Q: The target is the archaeal large ribosomal subunit protein uL23, or possibly one domain of it: MIKKPITTEKAIRLIETENIIVFEVSLKDSKETIKKEVEKTFNVKVNGINTLTRENKKIAFVKLDRKHPAIDIATKLGMI

The starting binder is an antibody Fv: VH: QVQLQESGPGLVKPSETLSLTCTVSGFLLINYLHHWVRQAPGKGLEWLGVIDGFEDPSYNTPFTSRLTISVDTSKNQFSLKLSSVTAADTAVYYCARENDDDGSHWGQGTLVTVSS VL: EIVLTQSPDFQSVTPKEKVTITCRASQSVGSFLHWYQQKPDQSPKLLIKHATTLMSGIPSRFSGSGSGTDFTLTINSLEAEDAATYYCQQSKSSPYTFGQGTKLEIK

Modelled complex:
Amino acid sequence: MIKKPITTEKAIRLIETENIIVFEVSLKDSKETIKKEVEKTFNVKVNGINTLTRENKKIAFVKLDRKHPAIDIATKLGMI
Amino acid sequence: QVQLQESGPGLVKPSETLSLTCTVSGFLLINYLHHWVRQAPGKGLEWLGVIDGFEDPSYNTPFTSRLTISVDTSKNQFSLKLSSVTAADTAVYYCARENDDDGSHWGQGTLVTVSS
Amino acid sequence: EIVLTQSPDFQSVTPKEKVTITCRASQSVGSFLHWYQQKPDQSPKLLIKHATTLMSGIPSRFSGSGSGTDFTLTINSLEAEDAATYYCQQSKSSPYTFGQGTKLEIK
């Protein structure tokens, strides 16, 4: 389950430079679960997901298909 | 295949700064953790620190005053600087990167000797 | 700081025997415990991630078990190429720490 968007300066920069939006997710979430949740919630296509786990937190880097600008999701979420 | 390669001087004088660079073939990606680990001759592995794609480092406690880890994304490199070295800092230094998807990838290591 | 204590420090083993290496953490690391193999003059190689997940390309004779504070690496039928030093490592909390290592030799 997506817990919250990551809104640090570098995470916001990824939206513009890489079409990537960064979320904190549950430690138990698989890439497949995260992909389905993002695609359904925002009606977009996800091209790839990578995750990091650090200090008991899981961070998902969600790359959207270029037809779906990540800035549009960020605007809906109030990140900018 | 992703390859990591450590580079820097193999000999450093006591009290000076040890400076190493890890060059990553391919892309230096924000979605990895980048580590430095060392191994004194005949000894075990010692974790030095890590830096993430947000340039937020964590250092092993004994090194917090002398160690800096940094990233240069334009060169696909991350770096280690360890100040005020002594003979106890003689070791093979490894760079490594990892995330949940790819496991870990290590450089081949570089020996740094601290000697007059 | 989480201290990892491996047992044994050293073991000389006959080929085809079962080998068990243990790792005990000073406080719970959940499943954030990993196993590395290091052969002489080589960098460490990840064998098992998150206590039980065998990495791609690692022979099935290797397995990991445990959670919390007590973990085990098992080699079910030792081969000559398995002579190496084995380390456990935790990533639950900073600083990340390694066990002191277990050296396996072939008789």
């Amino acid at each position: 389950m997506i817990k919250k968007p990551i809104t640090t300066e570098k995470a916001i920069r990824l939206i513009e430079t890489e079409n990537i939006i960064v979320f904190e997710v549950s430690l138990k979430d698989s890439k497949e679960t995260i992909k389905k949740e993002v695609e359904k919630t925002f009606n977009v296509k996800v091209n790839g997901i990578n995750t990091l786990t650090r200090e008991n937190k899981k961070i998902a880097f969600v790359k959207l298909d270029r037809k779906h600008p990540a800035i549009d999701i960020a605007t809906k979420l109030g990140m900018i | 295949q992703v390859q990591l390669q450590e580079s820097g001087p193999g000999l450093v004088k006591p009290s000076e700064t040890l400076s190493l660079t890890c060059t990553v073939s391919g892309f230096l990606l924000i979605n990895y953790l980048h580590h430095w680990v060392r191994q004194a001759p005949g000894k075990g592995l010692e974790w030095l620190g890590v830096i993430d794609g947000f340039e937020d480092p964590s250092y092993n406690t004994p090194f917090t005053s002398r160690l800096t880890i940094s990233v240069d994304t334009s060169k696909n490199q991350f770096s280690l600087k360890l100040s005020s070295v002594t003979a106890a800092d003689t070791a093979v230094y490894y760079c490594a990167r990892e995330n949940d998807d790819d496991g870990s990838h290590w450089g081949q290591g570089t020996l740094v000797t601290v000697s007059s | 700081e989480i201290v990892l204590t491996q047992s044994p420090d050293f073991q000389s083993v006959t080929p085809k025997e079962k080998v068990t290496i243990t790792c005990r953490a000073s406080q719970s690391v959940g499943s954030f415990l990993h196993w590395y193999q290091q052969k002489p003059d080589q960098s460490p190689k990840l064998l098992i991630k998150h206590a039980t997940t065998l990495m791609s390309g690692i022979p099935s004779r290797f397995s990991g078990s445990g959670s919390g504070t007590d973990f085990t690496l098992t080699i079910n039928s030792l081969e000559a190429e398995d002579a190496a030093t084995y380390y456990c490592q935790q990533s639950k909390s900073s600083p990340y720490t390694f066990g002191q290592g277990t050296k396996l030799e072939i008789k």

Where do they meet?

A: Structures and binding effects alike are computed here, so read them as predictions rather than measurements. Numbering is sequential along each chain; binder residues carry VH or VL, and all others are the target's.

In CDR-H3, VH Asp100 hydrogen-bonds to the target strand at Thr51 and Thr53, while VH Asp101 pairs with Lys31. In CDR-H2, VH Asp52 pairs with Arg54 and VH Glu55 with Lys10. VH Ile30, VH Asn31 and VH Phe54 gather around Phe61, and VH Leu33 lies against Leu52 and Arg54. VL contributes contacts to Leu27, Thr53 and Asn56.

Q: My colleague thinks VH Asp100→Lys + VH Asp101→Pro binds more poorly than the starting sequence. Is that true?

A: Yes, predicted binding is far poorer. The aspartates supply hydrogen bonds along the strand and a salt bridge to Lys31. Reversing one charge and removing the other while constraining the loop probably disrupts this, but the mutant cannot be placed reliably, and the two effects cannot be separated.

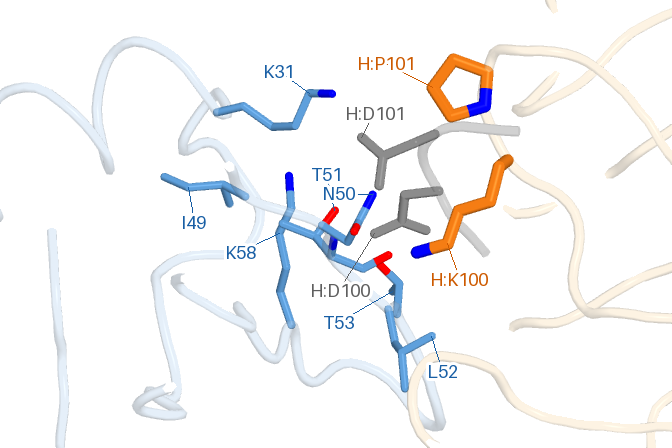
VH Asp100→Lys + VH Asp101→Pro is overlaid on the earlier pose near Lys31, Thr51 and Thr53, with old side chains gray, new ones orange and target residues blue. These views use one predicted model apiece and draw its polar contacts as dashes; the text goes by what most predictions agree on, which may be fewer bonds.

Q: Tell me plainly whether VH Asp52→Tyr helps or harms binding.

A: It is predicted to harm it greatly. Tyrosine rests against Leu52 and Arg54 but gives up the salt bridge to Arg54, and VH Glu55 loses Lys10 too. Packing seems a poor substitute for charge pairing here.

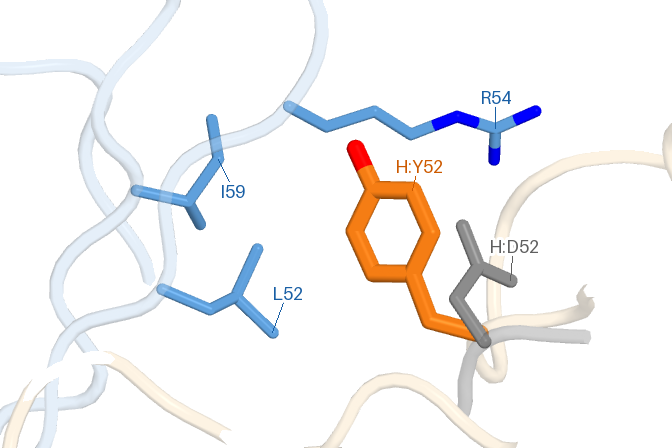
VH Asp52→Tyr is shown with Leu52, Arg54 and Ile59.

Q: Rate VL Ser91→Asp as a modification.

A: Most likely neutral for predicted binding. This CDR-L3 serine only grazes Glu55, and aspartate finds no lasting contact, so little is at stake. The parent sequence stays unchanged.

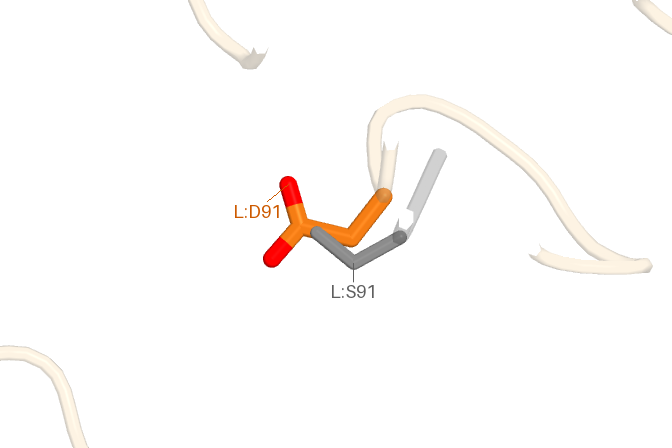
VL Ser91→Asp is shown with no target residue close enough to draw.

Q: Does VL Phe32→Tyr weaken binding, as my colleague suspects?

A: No, predicted binding is comparable. The CDR-L1 phenylalanine lies against Leu27 and Thr53, which tyrosine merely brushes, and VH Asp101 loses its hydrogen bond to Asn50. These losses appear tolerable, but the mutation is not kept.

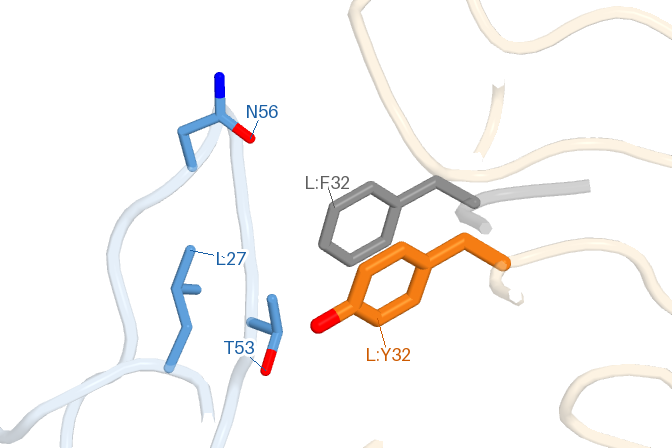
VL Phe32→Tyr is shown with Leu27, Thr53 and Asn56.

Q: Does VH Glu55→Ile help or harm?

A: It harms predicted binding. Glutamate forms a salt bridge with Lys10 on a target helix. Isoleucine instead packs against Arg54 and makes a backbone hydrogen bond to it, which apparently fails to repay the lost charge pair.

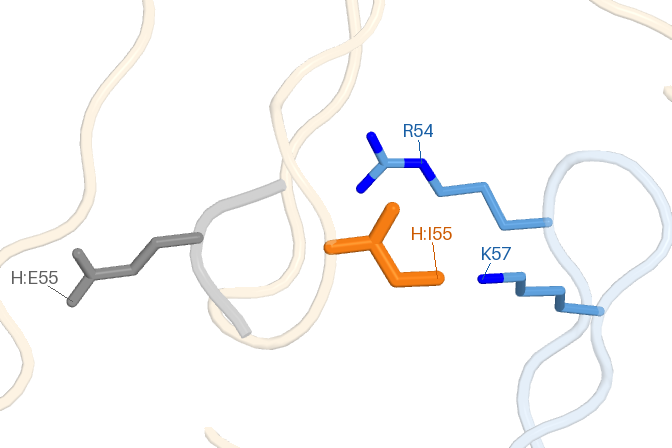
VH Glu55→Ile is shown near Arg54 and Lys57, with the old binder overlaid on the new pose.

Q: How would you rate VH Leu28→Arg + VL Tyr96→Gln?

A: Beneficial, by prediction, and both mutations enter the parent sequence. In CDR-H1, leucine has no stable partner, whereas the long, positive arginine reaches Glu18 and forms a salt bridge. The VL mutation gives up only a faint contact with Arg54. The new bridge is the likelier explanation, though neither mutation is tested alone.

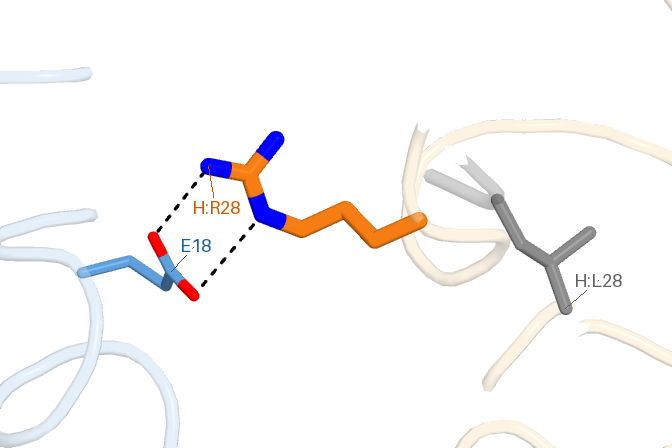
VH Leu28→Arg is shown with Glu18.

Q: My colleague expects VH Gly53→Glu + VL Ser94→Tyr to bind more poorly than this parent sequence. Do you agree?

A: Yes, the prediction is poorer. Glycine scarcely meets Lys10, while glutamate contacts Leu52 and Phe61 and pairs with Arg54. The tyrosine keeps serine's contact with Glu55 and adds Arg54. However, VH Phe54 trades Lys10 and Phe61 for Ile6, so the additions may cost a neighbour its fit.

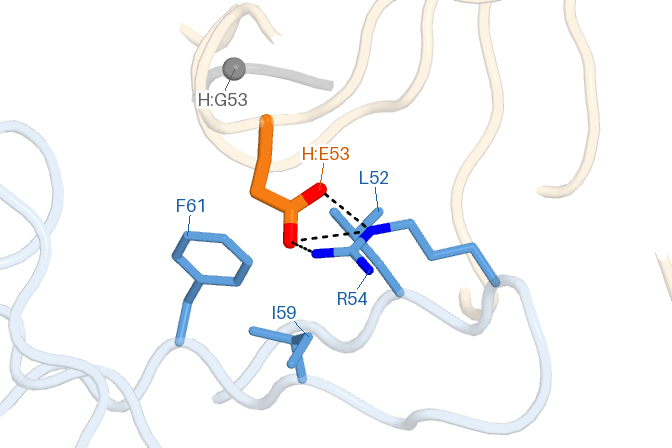
VH Gly53→Glu is shown with Leu52, Arg54 and Phe61.

Q: Plainly, does VH Asp100→Arg help or harm?

A: It harms predicted binding severely. Aspartate hydrogen-bonds to Thr51 and Thr53, including their backbones, and a long, positive side chain probably cannot reproduce that close fit. The mutant's own contacts are uncertain, but changing this position alone is enough for a large loss.

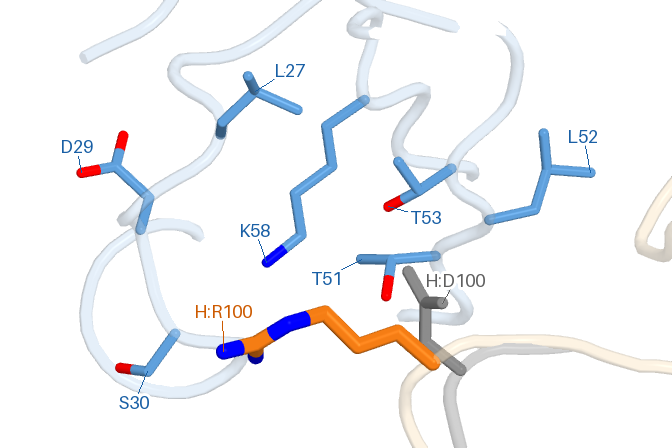
VH Asp100→Arg is shown with Thr51, Leu52, Thr53 and Lys58.

Q: Rate VH Asn31→Phe for binding.

A: Most likely beneficial, as modelled, and it joins the parent sequence. Asparagine hydrogen-bonds to Asn50 and touches Phe61; phenylalanine covers both Ile20 and Phe61. Burying this hydrophobic patch seems to outweigh losing that bond, along with those from VH Asp101 to Asn50 and Thr51.

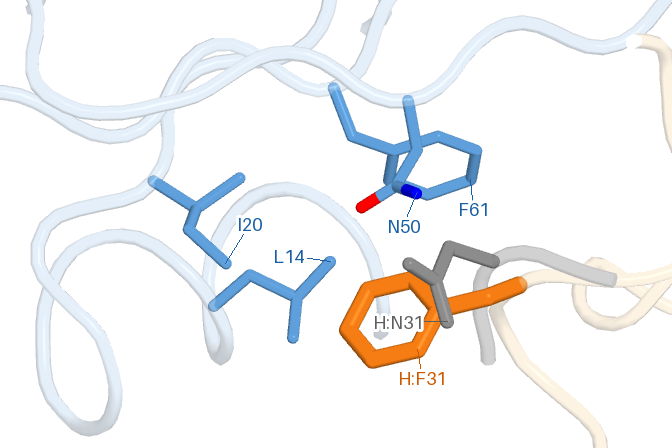
VH Asn31→Phe is shown with Leu14, Ile20, Asn50 and Phe61.

Q: Is VH Phe31→Met + VH Asp100→Met a poorer binder, as my colleague believes?

A: Yes, it is predicted to be much poorer. VH Met31 touches Asn50 and Phe61 but misses Ile20. VH Met100 still lies against Leu52 and Thr53, without any of aspartate's hydrogen bonds. That fits the earlier sensitivity of this position, though both mutations may contribute.

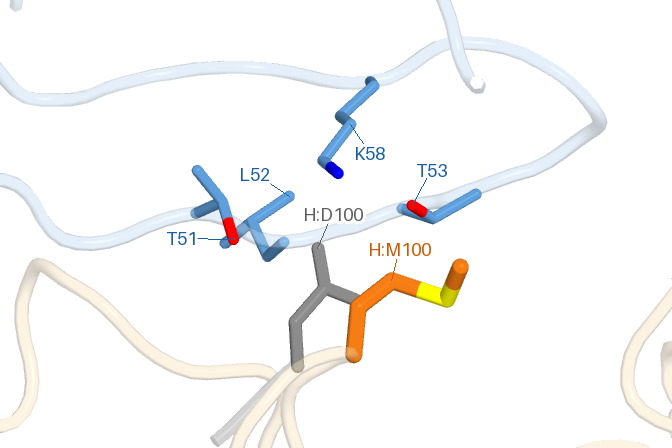
VH Asp100→Met is shown with Thr51, Leu52, Thr53 and Lys58.

Q: Tell me whether VH Tyr32→Phe + VH Leu33→Trp helps or harms.

A: It harms computed binding greatly. Either ring at VH position 32 only skims Leu52. Tryptophan keeps leucine's partners, Leu52 and Arg54, and adds a hydrogen bond to the Thr53 backbone, but VH Asp52 loses its salt bridge to Arg54. The bulky indole may crowd that pair apart.

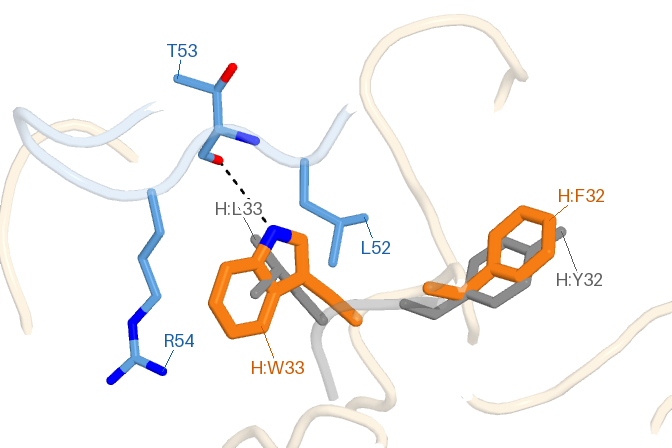
VH Tyr32→Phe + VH Leu33→Trp is shown with Leu52, Thr53 and Arg54.

Q: What is your rating of VH Phe31→Arg + VH Ile51→Trp?

A: Very harmful, according to the prediction. Arginine keeps Phe61 and bonds to Glu18 and Asn50, but leaves Ile20. Tryptophan brushes Lys10 and Arg54 where isoleucine has no steady contact, and VH Glu55 switches from Lys10 to Lys57. Lost hydrophobic cover or a distorted CDR-H2 could each be responsible.

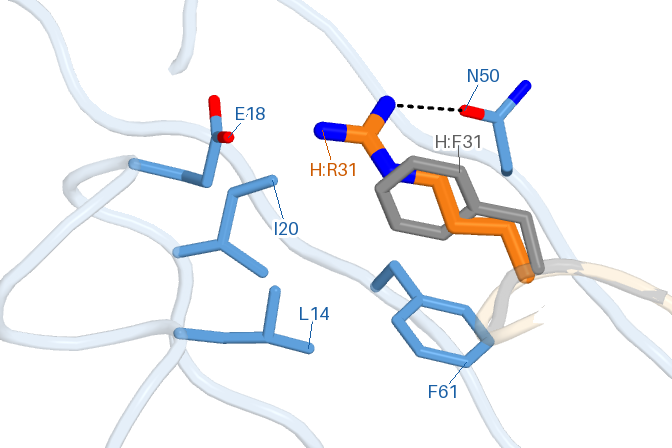
VH Phe31→Arg is shown with Glu18, Ile20, Asn50 and Phe61.

Q: My colleague thinks VH Asp56→Trp weakens binding. What is your opinion?

A: No, modelled binding is about equal, and the parent sequence stands. Both residues make a backbone hydrogen bond to Arg54, which may explain why such different side chains are accepted. Tryptophan's extra contact with Thr8 brings no clear benefit.

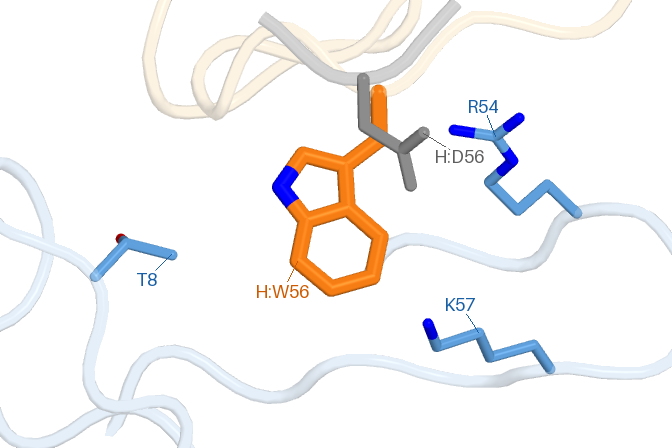
VH Asp56→Trp is shown with Thr8, Arg54 and Lys57.

Q: Is VH Phe54→Val a help or a harm?

A: It helps predicted binding and is carried forward. Phenylalanine contacts Lys10, Ala11 and Phe61; valine retains the latter two and gains a backbone hydrogen bond to Thr8. Nearby, VH Val50 meets Arg54, VH Asp52 meets Leu52, and VH Glu55 exchanges Lys10 for Lys57. The smaller side chain may let CDR-H2 settle more closely.

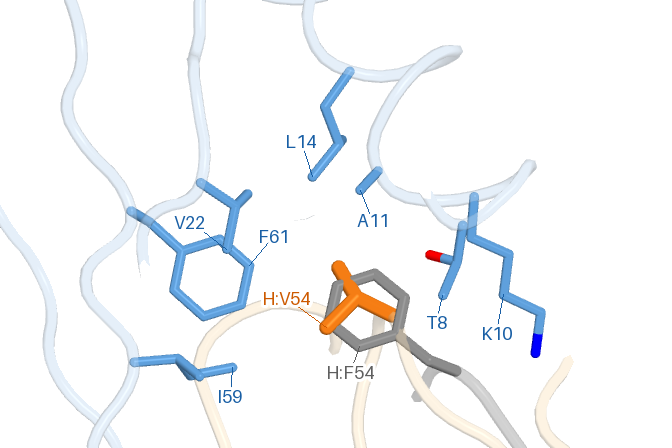
VH Phe54→Val is shown with Thr8, Lys10, Ala11 and Phe61.

Q: Rate VH Tyr32→Asn + VH Asp52→Phe.

A: Most likely harmful, as computed. VH position 32 stays marginal to Leu52. Phenylalanine packs against Leu52 and Arg54 without aspartate's salt bridge, and VH Ser58 loses its hydrogen bond to Arg54. This echoes tyrosine at VH position 52, though the accompanying mutation may matter too.

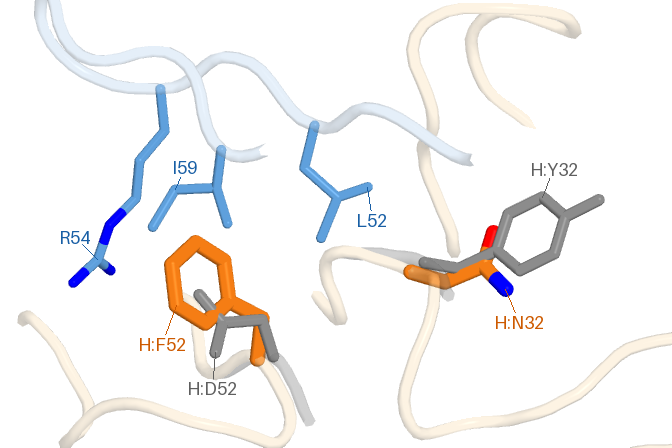
VH Tyr32→Asn + VH Asp52→Phe is shown with Leu52, Arg54 and Ile59.

Q: Does VH Asn99→Tyr bind more poorly than the parent sequence, as my colleague supposes?

A: Yes, predicted binding falls. Asparagine only grazes Thr51 and Leu52, while tyrosine hydrogen-bonds to Lys31 and Asn50. Next door, however, VH Asp100 loses its backbone pairing with Thr51 and a salt bridge it makes to Lys58 in the parent sequence. Fitting the ring probably shifts CDR-H3.

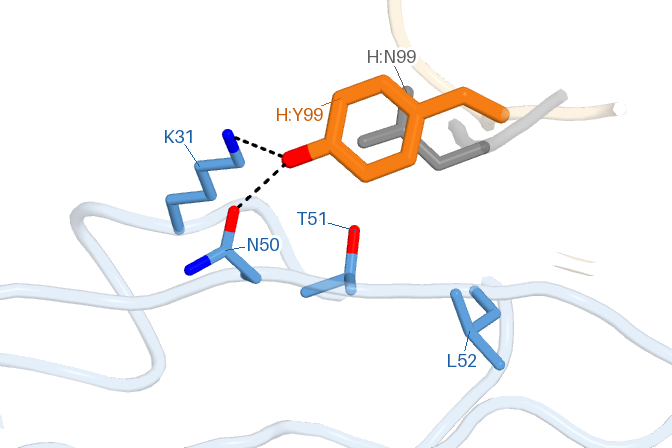
VH Asn99→Tyr is shown with Lys31, Asn50, Thr51 and Leu52.

Q: Tell me plainly whether VH Val50→Gln helps or harms.

A: Neither, really, in the prediction, so it is not kept. Valine rests against Arg54, whereas glutamine hardly reaches Arg54 or Glu55, and VH Leu33 and VH Asp52 lose touch with Leu52. The contacts do not explain why this costs so little.

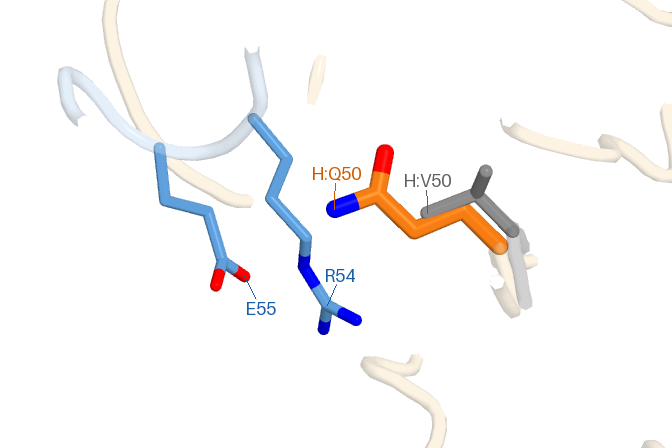
VH Val50→Gln is shown with the target's Arg54 and Glu55.

Q: Which design is best overall?

A: The one carrying VH Leu28→Arg + VH Asn31→Phe + VH Phe54→Val + VL Tyr96→Gln. Its interface is modelled with confidence, and it is predicted to bind far better than the start.

Its sequence is: VH: QVQLQESGPGLVKPSETLSLTCTVSGFRLIFYLHHWVRQAPGKGLEWLGVIDGVEDPSYNTPFTSRLTISVDTSKNQFSLKLSSVTAADTAVYYCARENDDDGSHWGQGTLVTVSS VL: EIVLTQSPDFQSVTPKEKVTITCRASQSVGSFLHWYQQKPDQSPKLLIKHATTLMSGIPSRFSGSGSGTDFTLTINSLEAEDAATYYCQQSKSSPQTFGQGTKLEIK

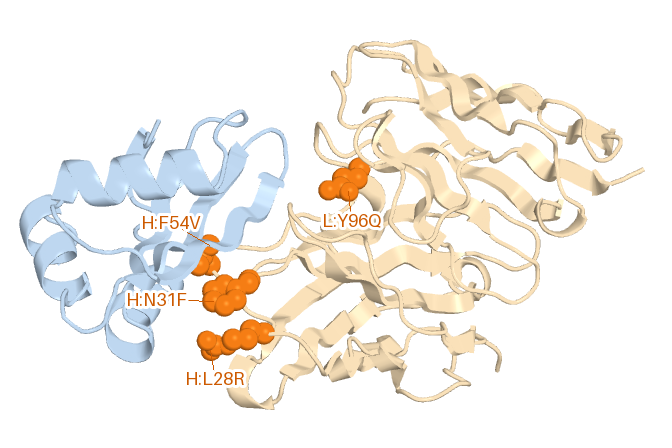
The whole final complex shows the target in pale blue and the binder in pale orange, with side chains that differ from the start as orange spheres.

Q: What does this target want from a binder?

A: The predictions favor two short acidic anchors: VH Asp100, bonded to Thr51 and Thr53 and paired with Lys58, and VH Asp52, paired with Arg54. Complementary charges surround them, with VH Glu55 facing Lys10 or Lys57, VH Asp101 facing Lys31 and VH Arg28 facing Glu18, although the last two are never varied alone.

Around Phe61, they favor hydrophobic side chains of suitable size: phenylalanine at VH position 31 to reach Ile20, and the smaller valine at VH position 54 beside Ala11. VH positions 50 and 56 and VL positions 32 and 91 tolerate the substitutions tried, without gain.

They disfavor replacing either anchor or putting a hydrophobic residue in place of VH Glu55. Added bulk at VH position 99, and possibly at VH positions 33, 51 and 53, is also best avoided, since the new contacts in those mutants come with the loss of established ones.